Engineer: How does a small helical protein hold on to strands and loops where charged, polar and greasy groups lie side by side? The target is a DUF4160 domain-containing protein from Cyanophyceae, and the design is a 69-residue minibinder.

Target sequence: MVTVFKQDGLSFRVFPNDHLPSHVHVFKAGGEARIEIAGKDGKAHAITNNGLNRKDLAKAVALVQENQALLLQKWSEYHGEIH

Starting binder: MSRIERMIRRLEEATSADEWHALINAHADDLDAMIAELRRLIRGASGQRRLNYETIAETLQARVRRMRA

The two are predicted to dock like this:
Amino acid sequence: MVTVFKQDGLSFRVFPNDHLPSHVHVFKAGGEARIEIAGKDGKAHAITNNGLNRKDLAKAVALVQENQALLLQKWSEYHGEIH
Amino acid sequence: MSRIERMIRRLEEATSADEWHALINAHADDLDAMIAELRRLIRGASGQRRLNYETIAETLQARVRRMRA
């Protein structure tokens, strides 16, 4: 796994053998969310949330949206294509 | 290399979230030892490797707190 960046206590991770759609795992204080990096509308969307509060989840989605190019670059390094 | 270091390497090299969670669950009795070793590794690490070690340590610390709550 690769930690792409950390911000505001949130850690954004990519796993090499995770399935499509392209997504990032976000961790804070034992909570975990999966966020689609770029959906059909080109925007980040939460796929699952296990233990992040609403404020942290909203922040995580916003940060994925702001860093799509970096996260998709890391995803493609493992998967050979974007999406 | 030690048993604890091998466990940390496996977490660092995990290729899926399912593998990541399975490794943590399989080594639930070793979490404190892994956290201590990770603190040592973090002091000597930089860049991507340090970020990975910090994330692993934070995840294990949160798991230990839940187990002992």

Analyst: It has to match the shape while giving buried polar groups partners to replace the water they lose. Every structure and outcome here is predicted rather than measured.

Engineer: The first round is T55Q, in the binder's third helix. What does the threonine touch, and how does glutamine fare?

Analyst: The starting binder has no reliable placement on the target, so no contacts can be assigned. T55Q is inferior by the score. It has no settled pose either, which leaves the loss unexplained.

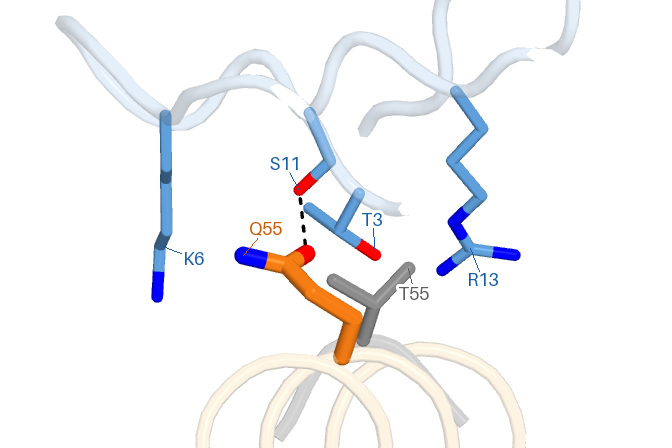
Binder mutation T55Q, with the old side chain gray, the new one orange, and target residues T3, K6, S11 and R13 blue. Each close-up shows one of several predicted models, with close polar atoms joined by dashes; some don't hold up in repeat predictions, and the text doesn't count them.

Engineer: What about W20L, in the second helix?

Analyst: The tryptophan's partners are likewise unknown. Leucine scores about the same and the docking remains uncertain, so the starting design stays the current lead.

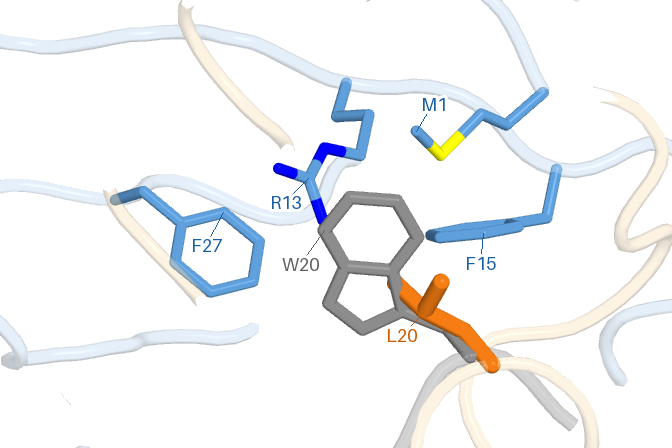
W20L with target M1, R13, F15 and F27.

Engineer: E12R reverses a charge in the first helix. What follows?

Analyst: It is expected to reduce affinity. Neither version is placed well enough to say why.

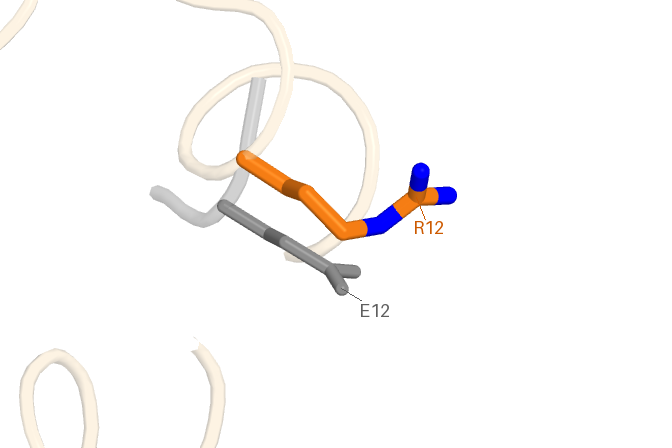
Close-up of binder mutation E12R.

Engineer: And L51M together with E58N, both in the third helix?

Analyst: By the score, the pair is inferior. It exchanges one hydrophobic side chain for another and removes a negative charge, but there is no dependable pose, and neither mutation can be blamed alone.

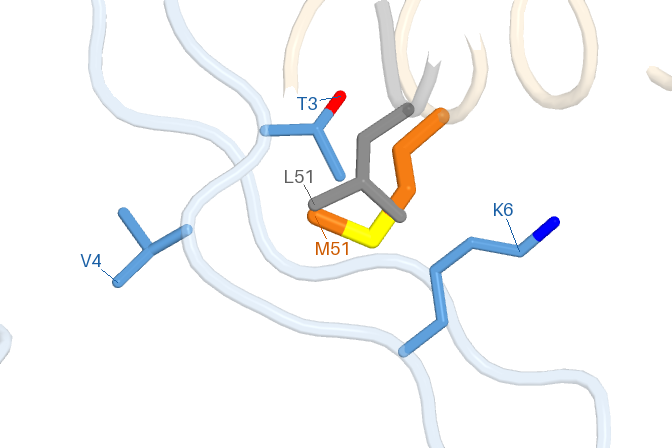
L51M with target T3, V4 and K6.

Engineer: Back at position 20, how does W20M do?

Analyst: The score is essentially unchanged, and the binding geometry is still unresolved. Tryptophan stays.

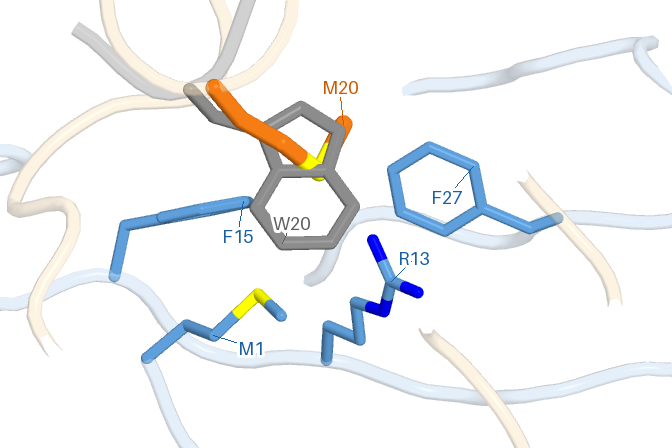
W20M with target M1, R13, F15 and F27.

Engineer: What does E58S do by itself?

Analyst: Serine is expected to reduce affinity. Both variants lacking this acid fall behind, hinting that its charge matters, though no contacts are available to support that.

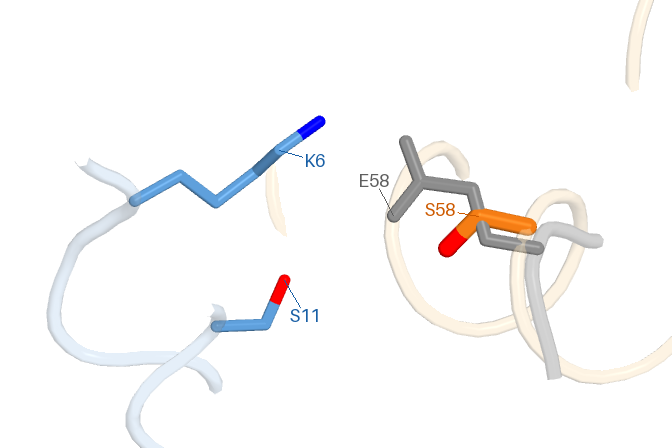
E58S with target K6 and S11.

Engineer: The next round is T55S, removing a methyl group from that unplaced threonine.

Analyst: This is superior by the score and becomes the current lead. The binder now has a well-defined pose: S55 rests against target T3, hydrogen-bonds to target S11 and R13, and also makes a backbone hydrogen bond with R13. The spot is probably tight, admitting a small hydroxyl side chain more readily than branched threonine or longer glutamine.

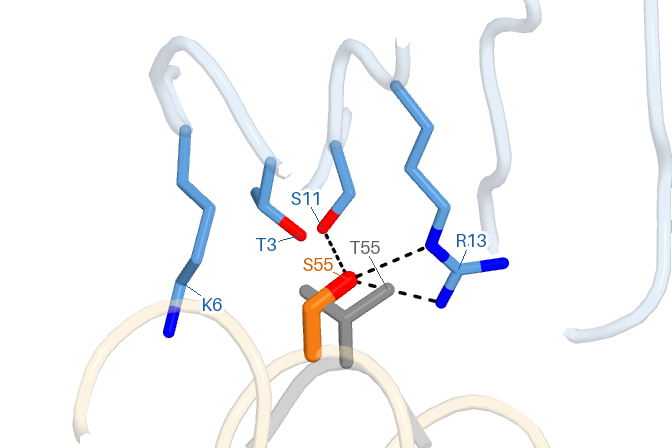
T55S with target T3, K6, S11 and R13.

Engineer: W20M comes up again, now alongside S55. What is the tryptophan touching?

Analyst: It lies against target M1, R13, F15 and F27. This time methionine is expected to enhance affinity, and it is kept. M20 touches only F27, and binder R66 loses its contact with target G30, so the contacts do not explain the gain. A flexible side chain may fit with less strain, an advantage that perhaps appears only once the binder is docked.

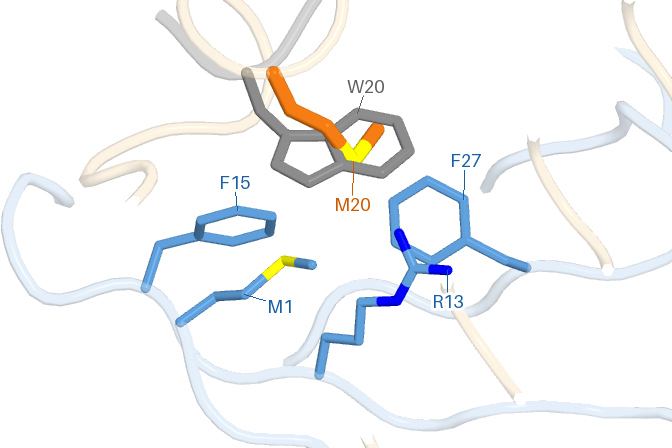
W20M shown beside target M1, R13, F15 and F27.

Engineer: How about T59Y, in the third helix?

Analyst: T59 hydrogen-bonds to target R13. The tyrosine variant is inferior by the score. Its ring leans on target F27, but the bond to R13 is gone, suggesting that a partner for the arginine is worth more than extra aromatic packing.

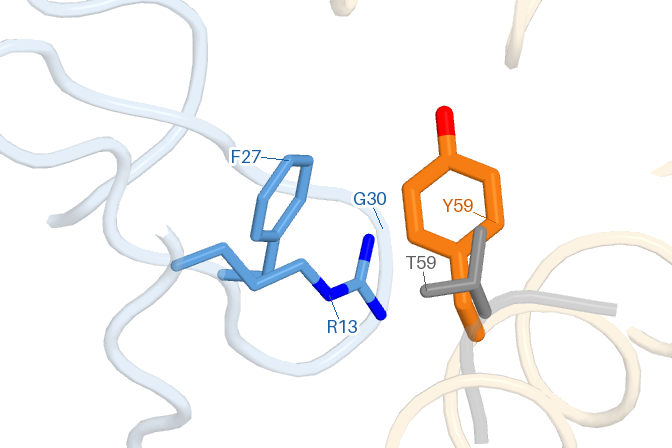
T59Y with target R13, F27 and G30.

Engineer: E58D shortens an acid. Does length matter there?

Analyst: E58 forms a salt bridge with target K6. Aspartate leaves predicted affinity about where it is and is not adopted. The bridge survives, so charge seems to matter more than reach, consistent with the earlier losses on removing this acid.

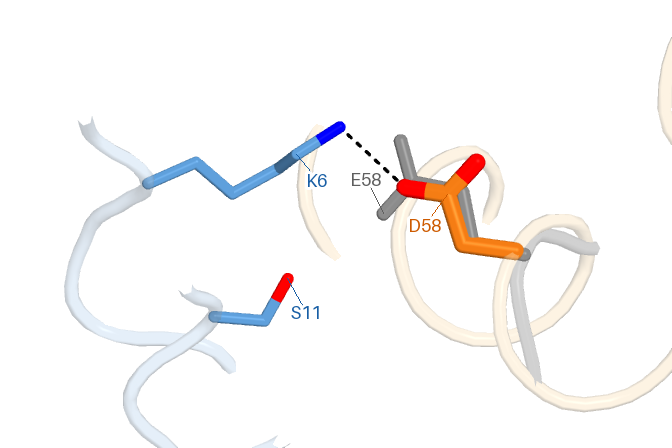
E58D with target K6 and S11.

Engineer: What happens with T15K, in the loop between the first two helices?

Analyst: T15 sits against target P16 and shares a backbone-to-backbone hydrogen bond with target N17. Lysine is superior by the score and joins the current lead. It preserves both interactions and adds packing against N17, plausibly because its longer chain can lie along the target loop. No salt bridge appears for it.

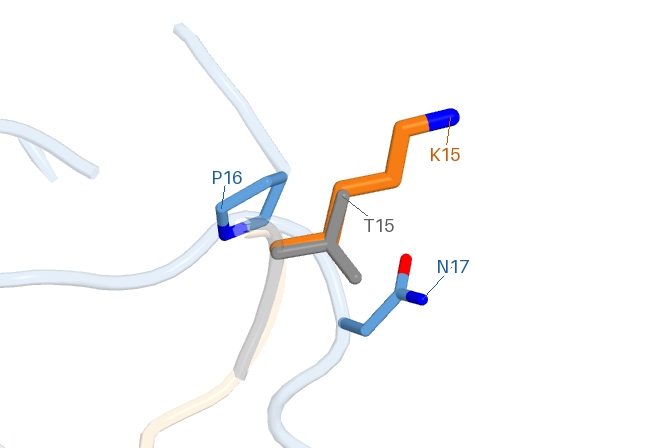
T15K with target P16 and N17.

Engineer: And E54D, in the third helix?

Analyst: E54 also pairs with target K6. The score is about level, so glutamate stays. D54 still forms the salt bridge, probably because the flexible lysine can meet either acid.

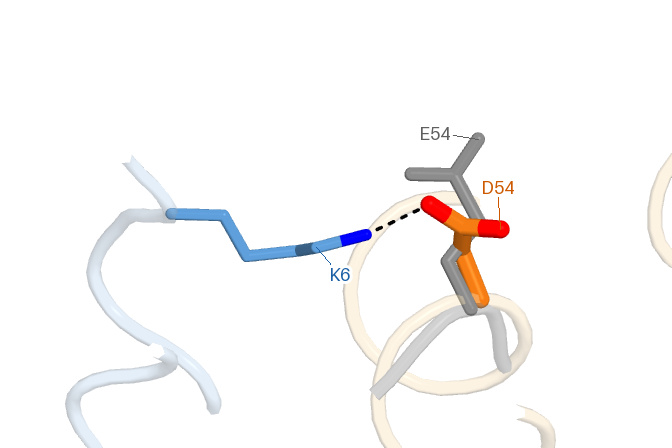
E54D with target K6.

Engineer: This round puts two acids into that helix, N52D and T59D. What do they replace?

Analyst: N52 hydrogen-bonds to the side chain and backbone of target T3, and T59 to target R13. Together the mutations are expected to enhance affinity, and both carry forward. D52 keeps the T3 bonds and adds contact with target M1, while D59 forms a salt bridge with R13. Binder S55 shifts from packing to hydrogen bonding at T3, and its side chain does the reverse at R13. Binder M20 loses a contact it has by this stage with M1. The new charge pair is a plausible cause, but neither mutation is tested alone.

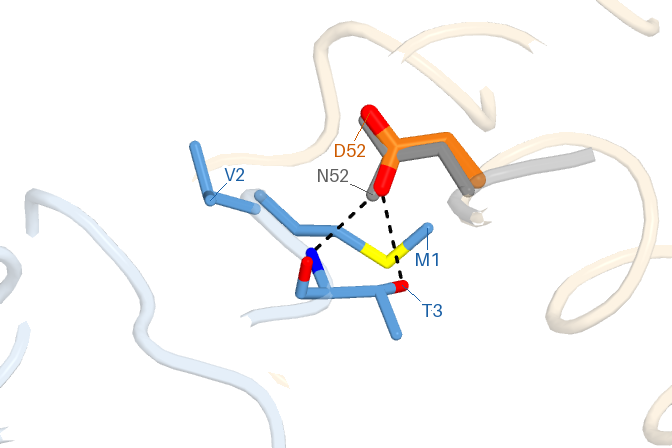
N52D with target M1, V2 and T3.

Engineer: What about I56G, in the same helix?

Analyst: I56 nestles against target M1. With glycine, the design is inferior by the score. G56 makes no lasting contact, and although binder M20 regains M1, binder D52 loses it. Binder S55 also loses its backbone bond with target R13, and binder A62 leaves target A29. Glycine removes hydrophobic surface and may loosen the helix, which could explain why the losses spread.

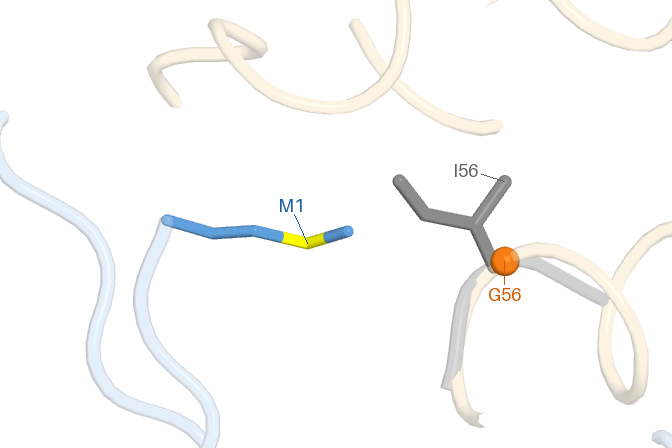
I56G with target M1.

Engineer: How does H21Y fare, in the second helix?

Analyst: H21 hydrogen-bonds to target E32. No real change in affinity is expected, so histidine remains. Tyrosine retains the bond and also presses against E32, but that added contact apparently brings little.

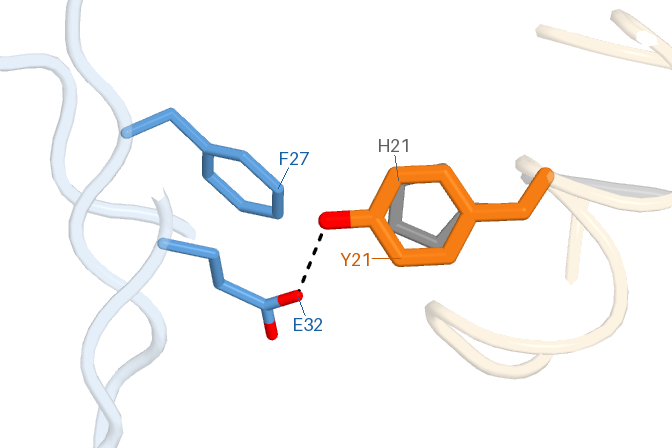
H21Y with target F27 and E32.

Engineer: And S55K, in the third helix?

Analyst: In the current lead, S55 hydrogen-bonds to target T3 and S11, and meets R13 through packing and a backbone bond. Lysine is far inferior by the score. The binder no longer has a reliable pose at all. A long cation probably crowds this spot and may be repelled by target K6 and R13. Crowding would also account for serine outranking threonine and glutamine.

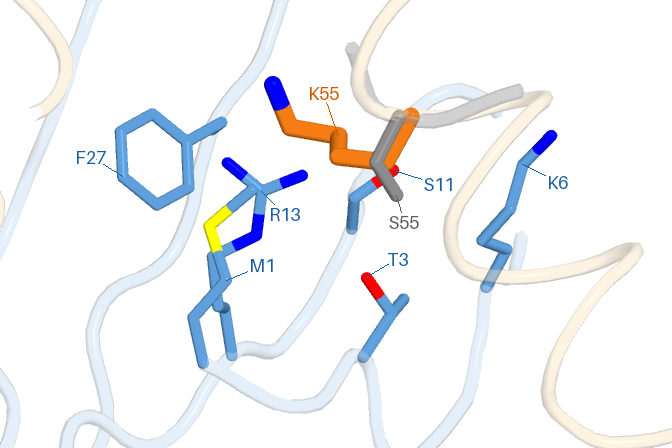
S55K with target M1, T3, K6, S11, R13 and F27.

Engineer: Which design is best overall?

Analyst: The one carrying T15K, W20M, N52D, T55S and T59D. It is far superior to the start by the score, and its interface is predicted with confidence.

Final binder: MSRIERMIRRLEEAKSADEMHALINAHADDLDAMIAELRRLIRGASGQRRLDYESIAEDLQARVRRMRA

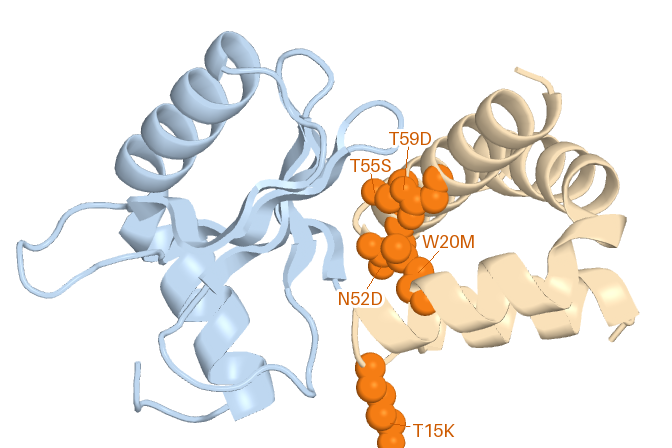
The final complex, with the target pale blue, the binder pale orange and side chains that differ from the start as orange spheres.

Engineer: So what does this target want from a binder?

Analyst: The predictions favor a helix lying close against the target's strands, with a small serine at binder position 55 bonding among target T3, S11 and R13. Around it they favor acids: at 54 and 58 for target K6, where either length serves, and aspartates at 52 and 59, supported only as a pair, for target T3 and R13. Binder I56 supplies hydrophobic cover for target M1, while binder Q48, L51 and A62 extend the contact along the helix.

Elsewhere, they favor methionine over tryptophan at binder position 20, against target F27, and lysine at 15, along target P16 and N17. Histidine and tyrosine at 21 serve about equally as partners for target E32, and the backbones of binder E12 and A14 bond to that of target M1. The predictions argue against larger side chains at 55, glycine at 56, loss of the acid at 58, and an aromatic ring at 59 that gives up the bond to target R13.